The target is the exodeoxyribonuclease 7 small subunit from Actinomycetes, or possibly one domain of it.

Target sequence: MSSKVAEEALGYEQARDELIEVVRRLEAGGTTLEESLALWERGEELAKVCRRWLDGARARLDAALAEEDEAGGESGTGGDSEGGSE

Starting minibinder: SPERERLKILFKKAKKSLLELFPLPEKTAKKFERRFDKVEDKVLNDDGLTSKEKFKEVMDWSAKFLKKNLPPEMDEVIDLVIRAHIRLVNNLN

Structure prediction before any mutation:
């Protein structure tokens, strides 16, 4: 809830819109090498924000489905066990 | 050639970036890497393509692979990331 909340203060839509702007600036051309690299690095940060938000939404969906199955167990859920391998 | 070696470095960085940004199950991630390398090798050996066209072709393939293997709500972010990579490389050349 702590430092992750600060990162998610950039809402999904805001991060996506800023990522769109990064792409637009790169597409327009005229950026120096340093400007292009900085834009790309910012774009990676924004993509991480977008991915983490979408991962959070997916985790909530998966939890809701697991509750609907009434603790239907981990069998049949895709088979991946974090503790069972590496 | 220096241009070919630079392009290989860009492909390596892009492949790593995409796998970090879009985690896949281990088996699928290994499939992505192998097929990425195959498409990369194909375009590197295609003298009819410019460096920009070679990079774009591999990135377009990567977008399709990722969209096929990730939830559809990721499609827009995948497209944006792929476009950013293409444009960065275009601006470096």
């Amino acid at each position: 809830m702590s430092s992750k909340v600060a990162e998610e203060a950039l809402g999904y839509e805001q991060a996506r819109d800023e990522l769109i702007e990064v792409v637009r600036r790169l597409e327009a051309g005229g950026t120096t090498l340093e400007e292009s690299l900085a834009l790309w690095e910012r774009g990676e940060e924004l993509a991480k924000v977008c991915r983490r938000w979408l991962d959070g939404a997916r985790a909530r969906l998966d939890a809701a489905l697991a509750e609907e199955d009434e603790a239907g167990g981990e069998s049949g859920t895709g088979g991946d066990s974090e503790g069972g391998s590496e | 050639s220096p241009e070919r070696e630079r392009l290989k470095i860009l492909f390596k960085k892009a492949k790593k970036s995409l796998l970090e940004l879009f985690p896949l199950p281990e088996k699928t991630a290994k499939k992505f890497e192998r097929r990425f390398d195959k498409v990369e090798d194909k375009v590197l050996n295609d003298d009819g393509l410019t460096s920009k066209e070679k990079f774009k072709e591999v990135m377009d393939w990567s977008a399709k692979f990722l969209k096929k293997n990730l939830p559809p709500e990721m499609d827009e972010v995948i497209d944006l990331v792929i476009r950013a990579h293409i444009r960065l490389v275009n601006n470096l050349n």

All structures and binding effects described here are computed, and none has been measured.

## Design 1: R87->W

R87, on the binder's fourth helix, lies against target L26 and E27 and forms a salt bridge with the latter. For this binder, R87->W is predicted to be binding-neutral, so the starting sequence remains the incumbent. The tryptophan keeps both neighbours, reaches target S36 and hydrogen-bonds to the backbone of L26. These gains may offset the loss of the salt bridge and of some packing elsewhere.

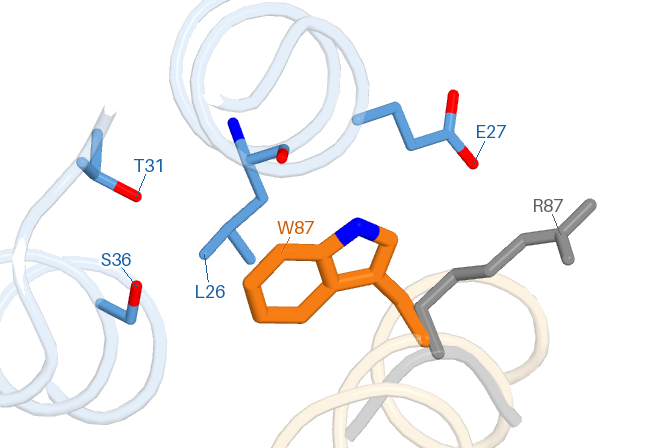
R87->W beside target L26, E27, T31 and S36, with the old side chain in gray, the new one in orange and target residues in blue. In every panel, a dashed line is a polar contact in that particular model; only those that persist from model to model count as bonds in the text.

## Design 2: L80->T

Binder L80, also on helix 4, rests on target L19 and I20. Should the binder carry L80->T, its affinity is expected to fall. The variant cannot be placed reliably on the target, so its contacts are unknown. Threonine is probably too short and polar to cover these two aliphatic side chains.

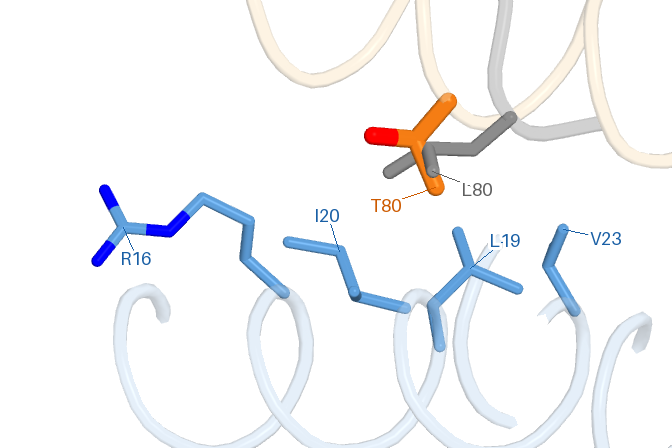
L80->T with target R16, L19, I20 and V23.

## Design 3: L80->Y

The same leucine over target L19 and I20 now becomes tyrosine. L80->Y appears to impair modelled binding, and the leucine stays. Again there is no trustworthy structure to inspect. Taken with threonine, the result suggests that this patch prefers a nonpolar side chain of about leucine's size.

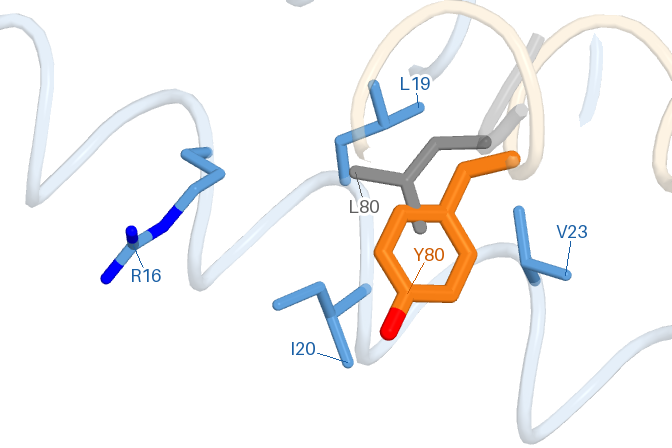
L80->Y near target R16, L19, I20 and V23.

## Design 4: L88->F

Toward the end of helix 4, binder L88 touches target S36, L37 and W40. For this binder, L88->F helps predicted binding, and the design becomes the incumbent. Phenylalanine meets the same residues, so the contacts alone do not explain the gain. Its ring may simply fit the surface beside W40 better than leucine does.

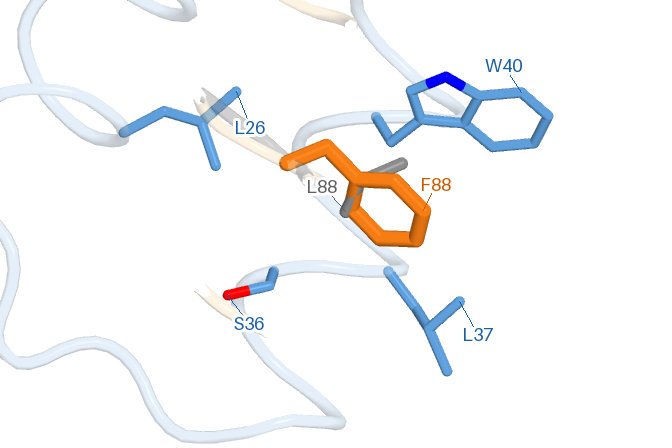
L88->F among target L26, S36, L37 and W40.

## Design 5: L21->I

On the incumbent's first helix, L21 sits against target E44, A47 and K48. With L21->I in the binder, computed affinity rises, and the replacement is carried forward alongside F88.

Isoleucine keeps those neighbours, and its backbone hydrogen-bonds to target R51, as the leucine's does in the starting design. Binder H85 also picks up a hydrogen bond to target W40. The branching of isoleucine may seat the helix a little differently, though the cause is uncertain.

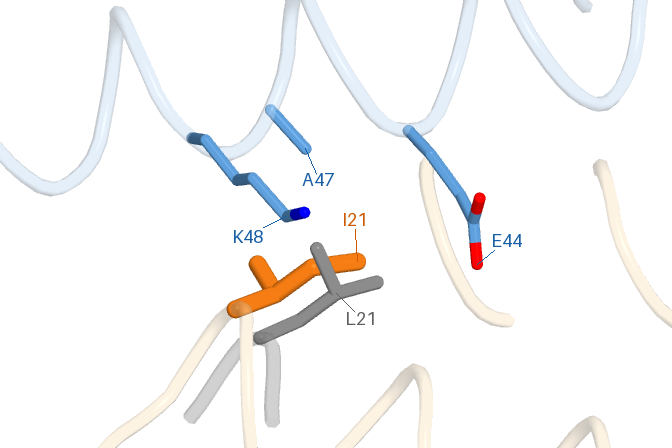
L21->I against target E44, A47 and K48.

## Design 6: A84->L

Binder A84, on helix 4, only grazes target V23 and L26. A84->L appears to improve predicted binding and joins I21 and F88 in the incumbent. The leucine nestles against target V23, W40 and G43, while the hydrogen bond from binder H85 to W40 disappears. Glycine has no side chain and tends to leave a hollow on a helix surface, so leucine likely fills space near G43 that alanine cannot reach.

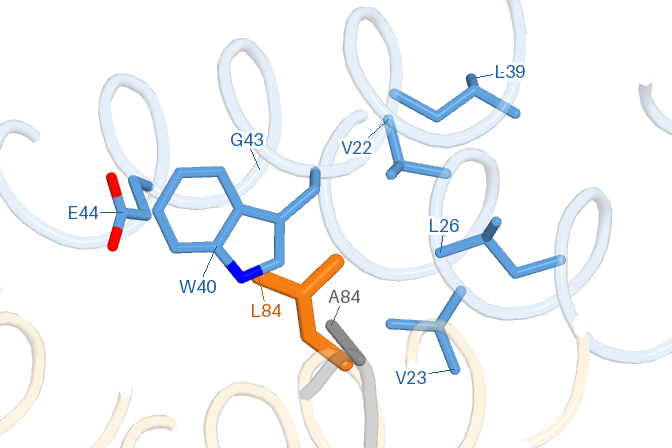
A84->L with target V23, L26, W40, G43 and their neighbours.

## Design 7: F22->E

F22 lies in the loop after the binder's first helix and makes only marginal contact with target R51. In this binder, F22->E is predicted to hinder binding, and it is dropped. The glutamate finds no lasting partner on the target despite the nearby arginine, and a new hydrogen bond from binder E76 to target Y12 does not compensate. The interface contacts leave the loss unexplained, but the phenylalanine may support the binder's own fold.

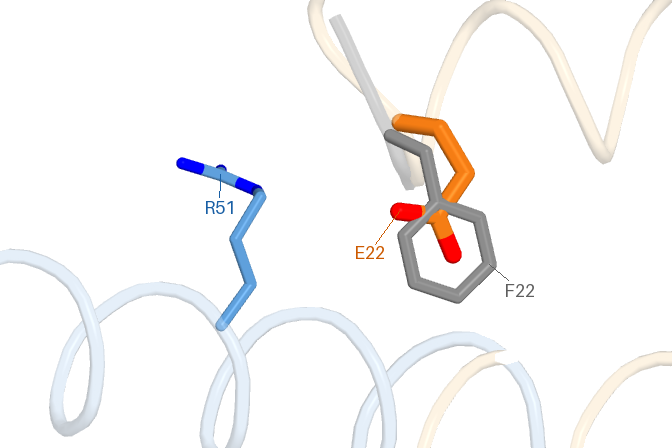
F22->E near target R51.

## Design 8: F88->Y

This replacement adds a hydroxyl to the binder ring that touches target S36, L37 and W40. Should the binder carry F88->Y, its affinity is expected to hold steady, so F88 stays. Tyrosine makes the same contacts, and its hydroxyl seems to be accommodated without finding a target partner.

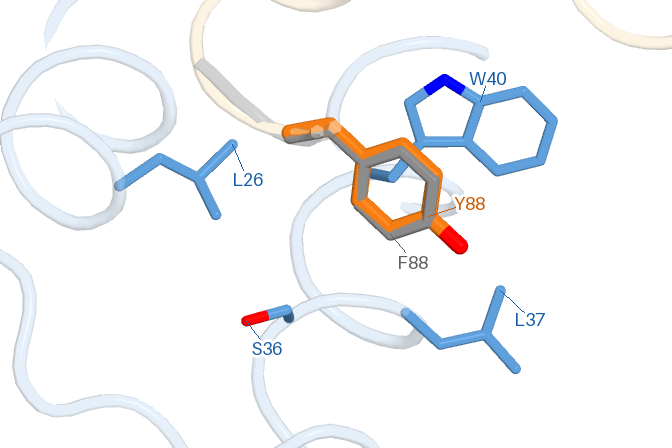
F88->Y beside target L26, S36, L37 and W40.

## Design 9: E73->D

Binder E73, early in helix 4, forms a salt bridge with target R58. E73->D appears to have no real effect on computed binding, and the incumbent stands. Aspartate preserves the bridge, which suggests that either length of acidic side chain can reach the flexible arginine.

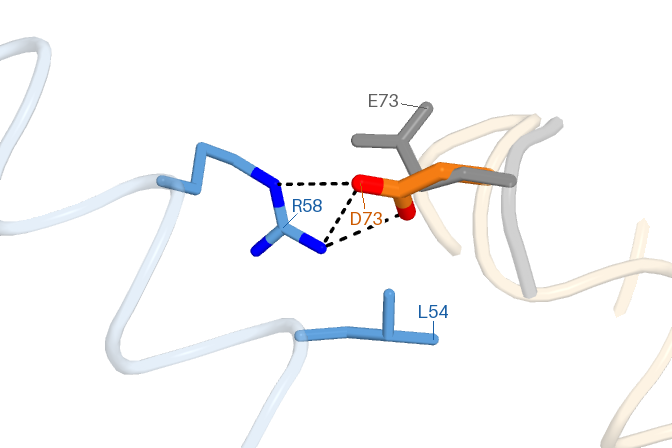
E73->D with target L54 and R58.

## Design 10: K13->L

K13, on binder helix 1, just brushes target W40. For this binder, K13->L is modelled as binding-neutral and is not kept. Leucine does settle against W40, while the backbone hydrogen bond to target R51 passes from binder I21 to P23, which loses its packing there. Binder L84 and F88 already cover parts of W40, so further contact may be worth little.

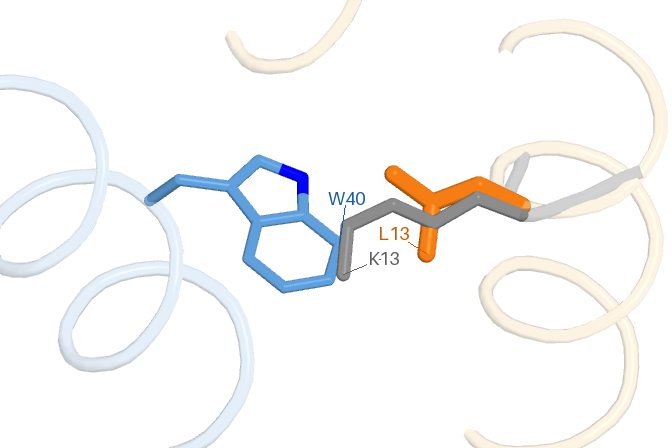
K13->L next to target W40.

## Design 11: M74->Y

Binder M74, on helix 4, leans on target R51 and L54. If the binder carries M74->Y, its predicted affinity stays about level, and methionine is retained. Tyrosine keeps the L54 contact and hydrogen-bonds to target D55 but gives up R51. This looks like an even trade of packing for a polar interaction.

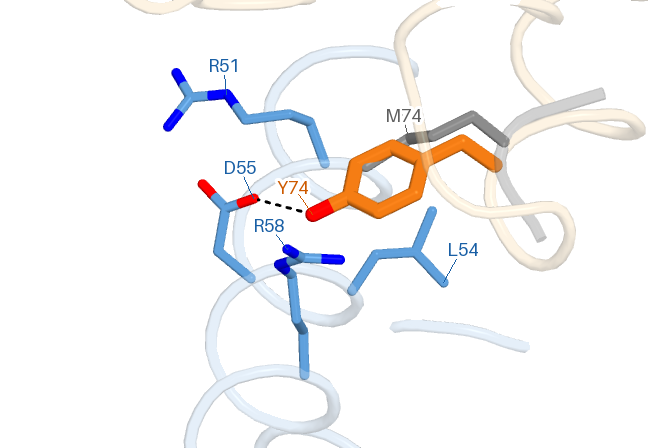
M74->Y among target R51, L54, D55 and R58.

## Design 12: F88->V

Here a small branched side chain replaces the binder ring lying on target S36, L37 and W40. F88->V appears to leave modelled binding about the same, and the incumbent is unchanged. Valine keeps W40 and exchanges the other contacts for target L26. Since valine matches phenylalanine while leucine trails it, shape and placement probably count for more here than size or aromaticity.

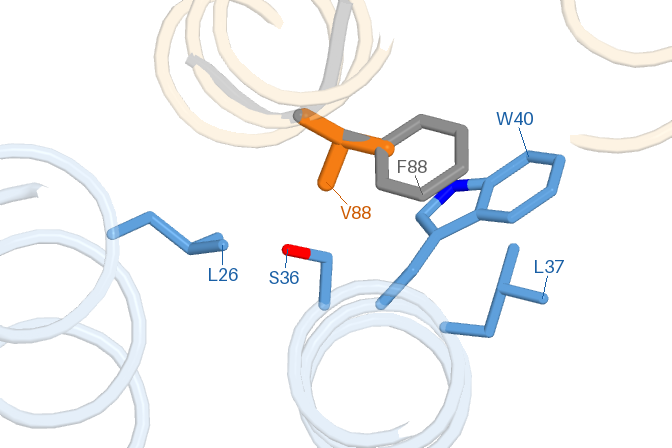
F88->V with target L26, S36, L37 and W40.

## Design 13: H85->N

In the incumbent, H85 on helix 4 has only glancing contact with target W40 and E44. For this binder, H85->N is computed to be binding-neutral, so histidine stays. Asparagine hydrogen-bonds to W40, but such a bond may do little more than replace one with water.

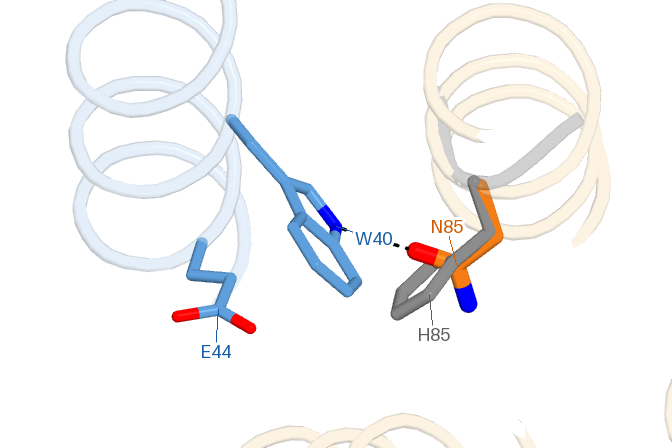
H85->N near target W40 and E44.

## Design 14: L84->N

Binder L84 fits against target V23, W40 and G43. Should the binder carry L84->N, its affinity is predicted to drop, and leucine is kept. Asparagine still touches V23 and hydrogen-bonds to the backbone of W40, but the packing against W40 and G43 is gone. Stripping water from an amide in this largely nonpolar site likely costs more than the new bond returns.

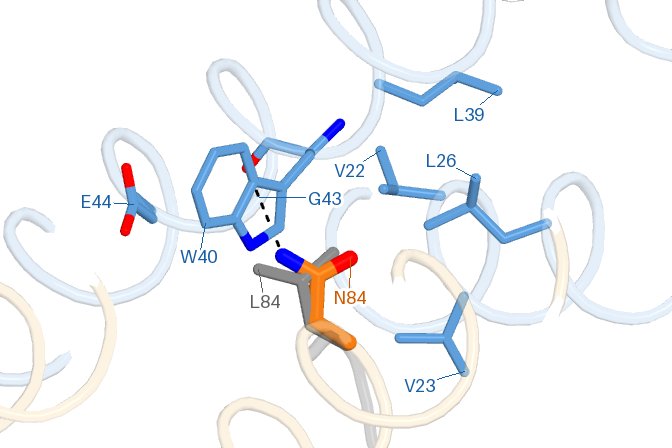
L84->N with target V23, L26, W40, G43 and surrounding residues.

## Design 15: F88->D

This design puts an acid where binder F88 meets target S36, L37 and W40. F88->D appears to impair predicted binding severely and is discarded. Aspartate retains only the W40 contact. Small size alone is an unlikely cause, given that valine is tolerated, so the probable penalty is a charge pressed against a hydrophobic surface.

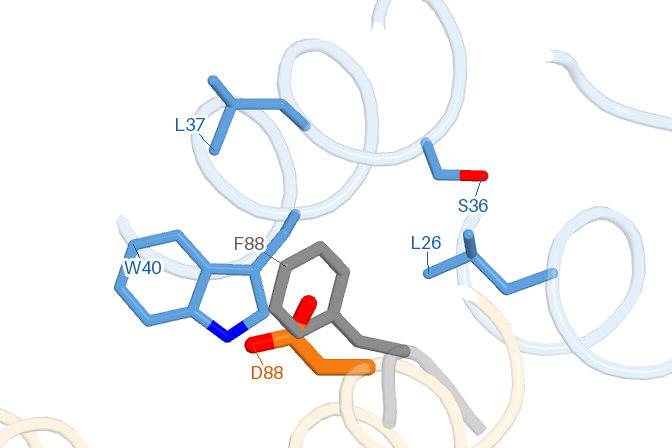
F88->D among target L26, S36, L37 and W40.

## Design 16: K13->I

Binder K13, at the fringe of target W40, now becomes isoleucine. For this binder, K13->I is expected to be binding-neutral, and lysine remains. Isoleucine makes closer contact with W40, as leucine does, which again suggests that extra packing from this position adds little.

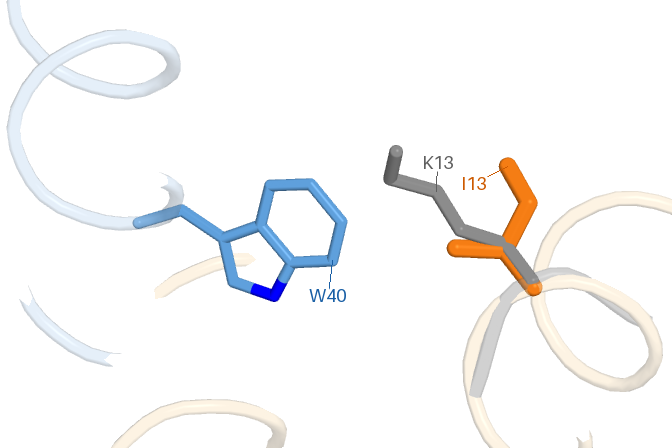
K13->I beside target W40.

## The final incumbent

The best overall is design 6, which carries L21->I, A84->L and L88->F and is predicted to bind far better than the start, with a confidently modelled interface.

Final sequence: SPERERLKILFKKAKKSLLEIFPLPEKTAKKFERRFDKVEDKVLNDDGLTSKEKFKEVMDWSAKFLKKNLPPEMDEVIDLVIRLHIRFVNNLN

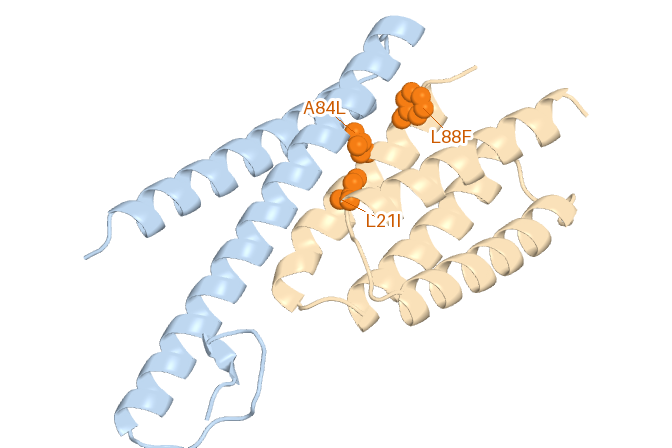
The whole final complex, with the target in pale blue, the binder in pale orange and the changed side chains I21, L84 and F88 as orange spheres.

The predictions favor a hydrophobic stripe along binder helix 4. It needs leucine at 80 over target L19 and I20, and leucine at 84 against target V23, W40 and G43. At binder position 88, beside W40, phenylalanine, tyrosine and valine serve about equally. On helix 1, isoleucine is preferred to leucine at 21, against target E44, A47 and K48.

Salt bridges flank this core, from binder E20, E73 and E76 to target K48, R58 and R16 respectively, and from binder R83 and R87 to target E27. Most are untested, though aspartate works at 73 and tryptophan can stand in at 87. Added hydrogen bonds from binder positions 74 and 85, or added packing from 13, bring no clear predicted gain.

The replacements to avoid in the binder are threonine or tyrosine at 80, a tiny or polar residue at 84, glutamate in place of F22 and, above all, aspartate at 88.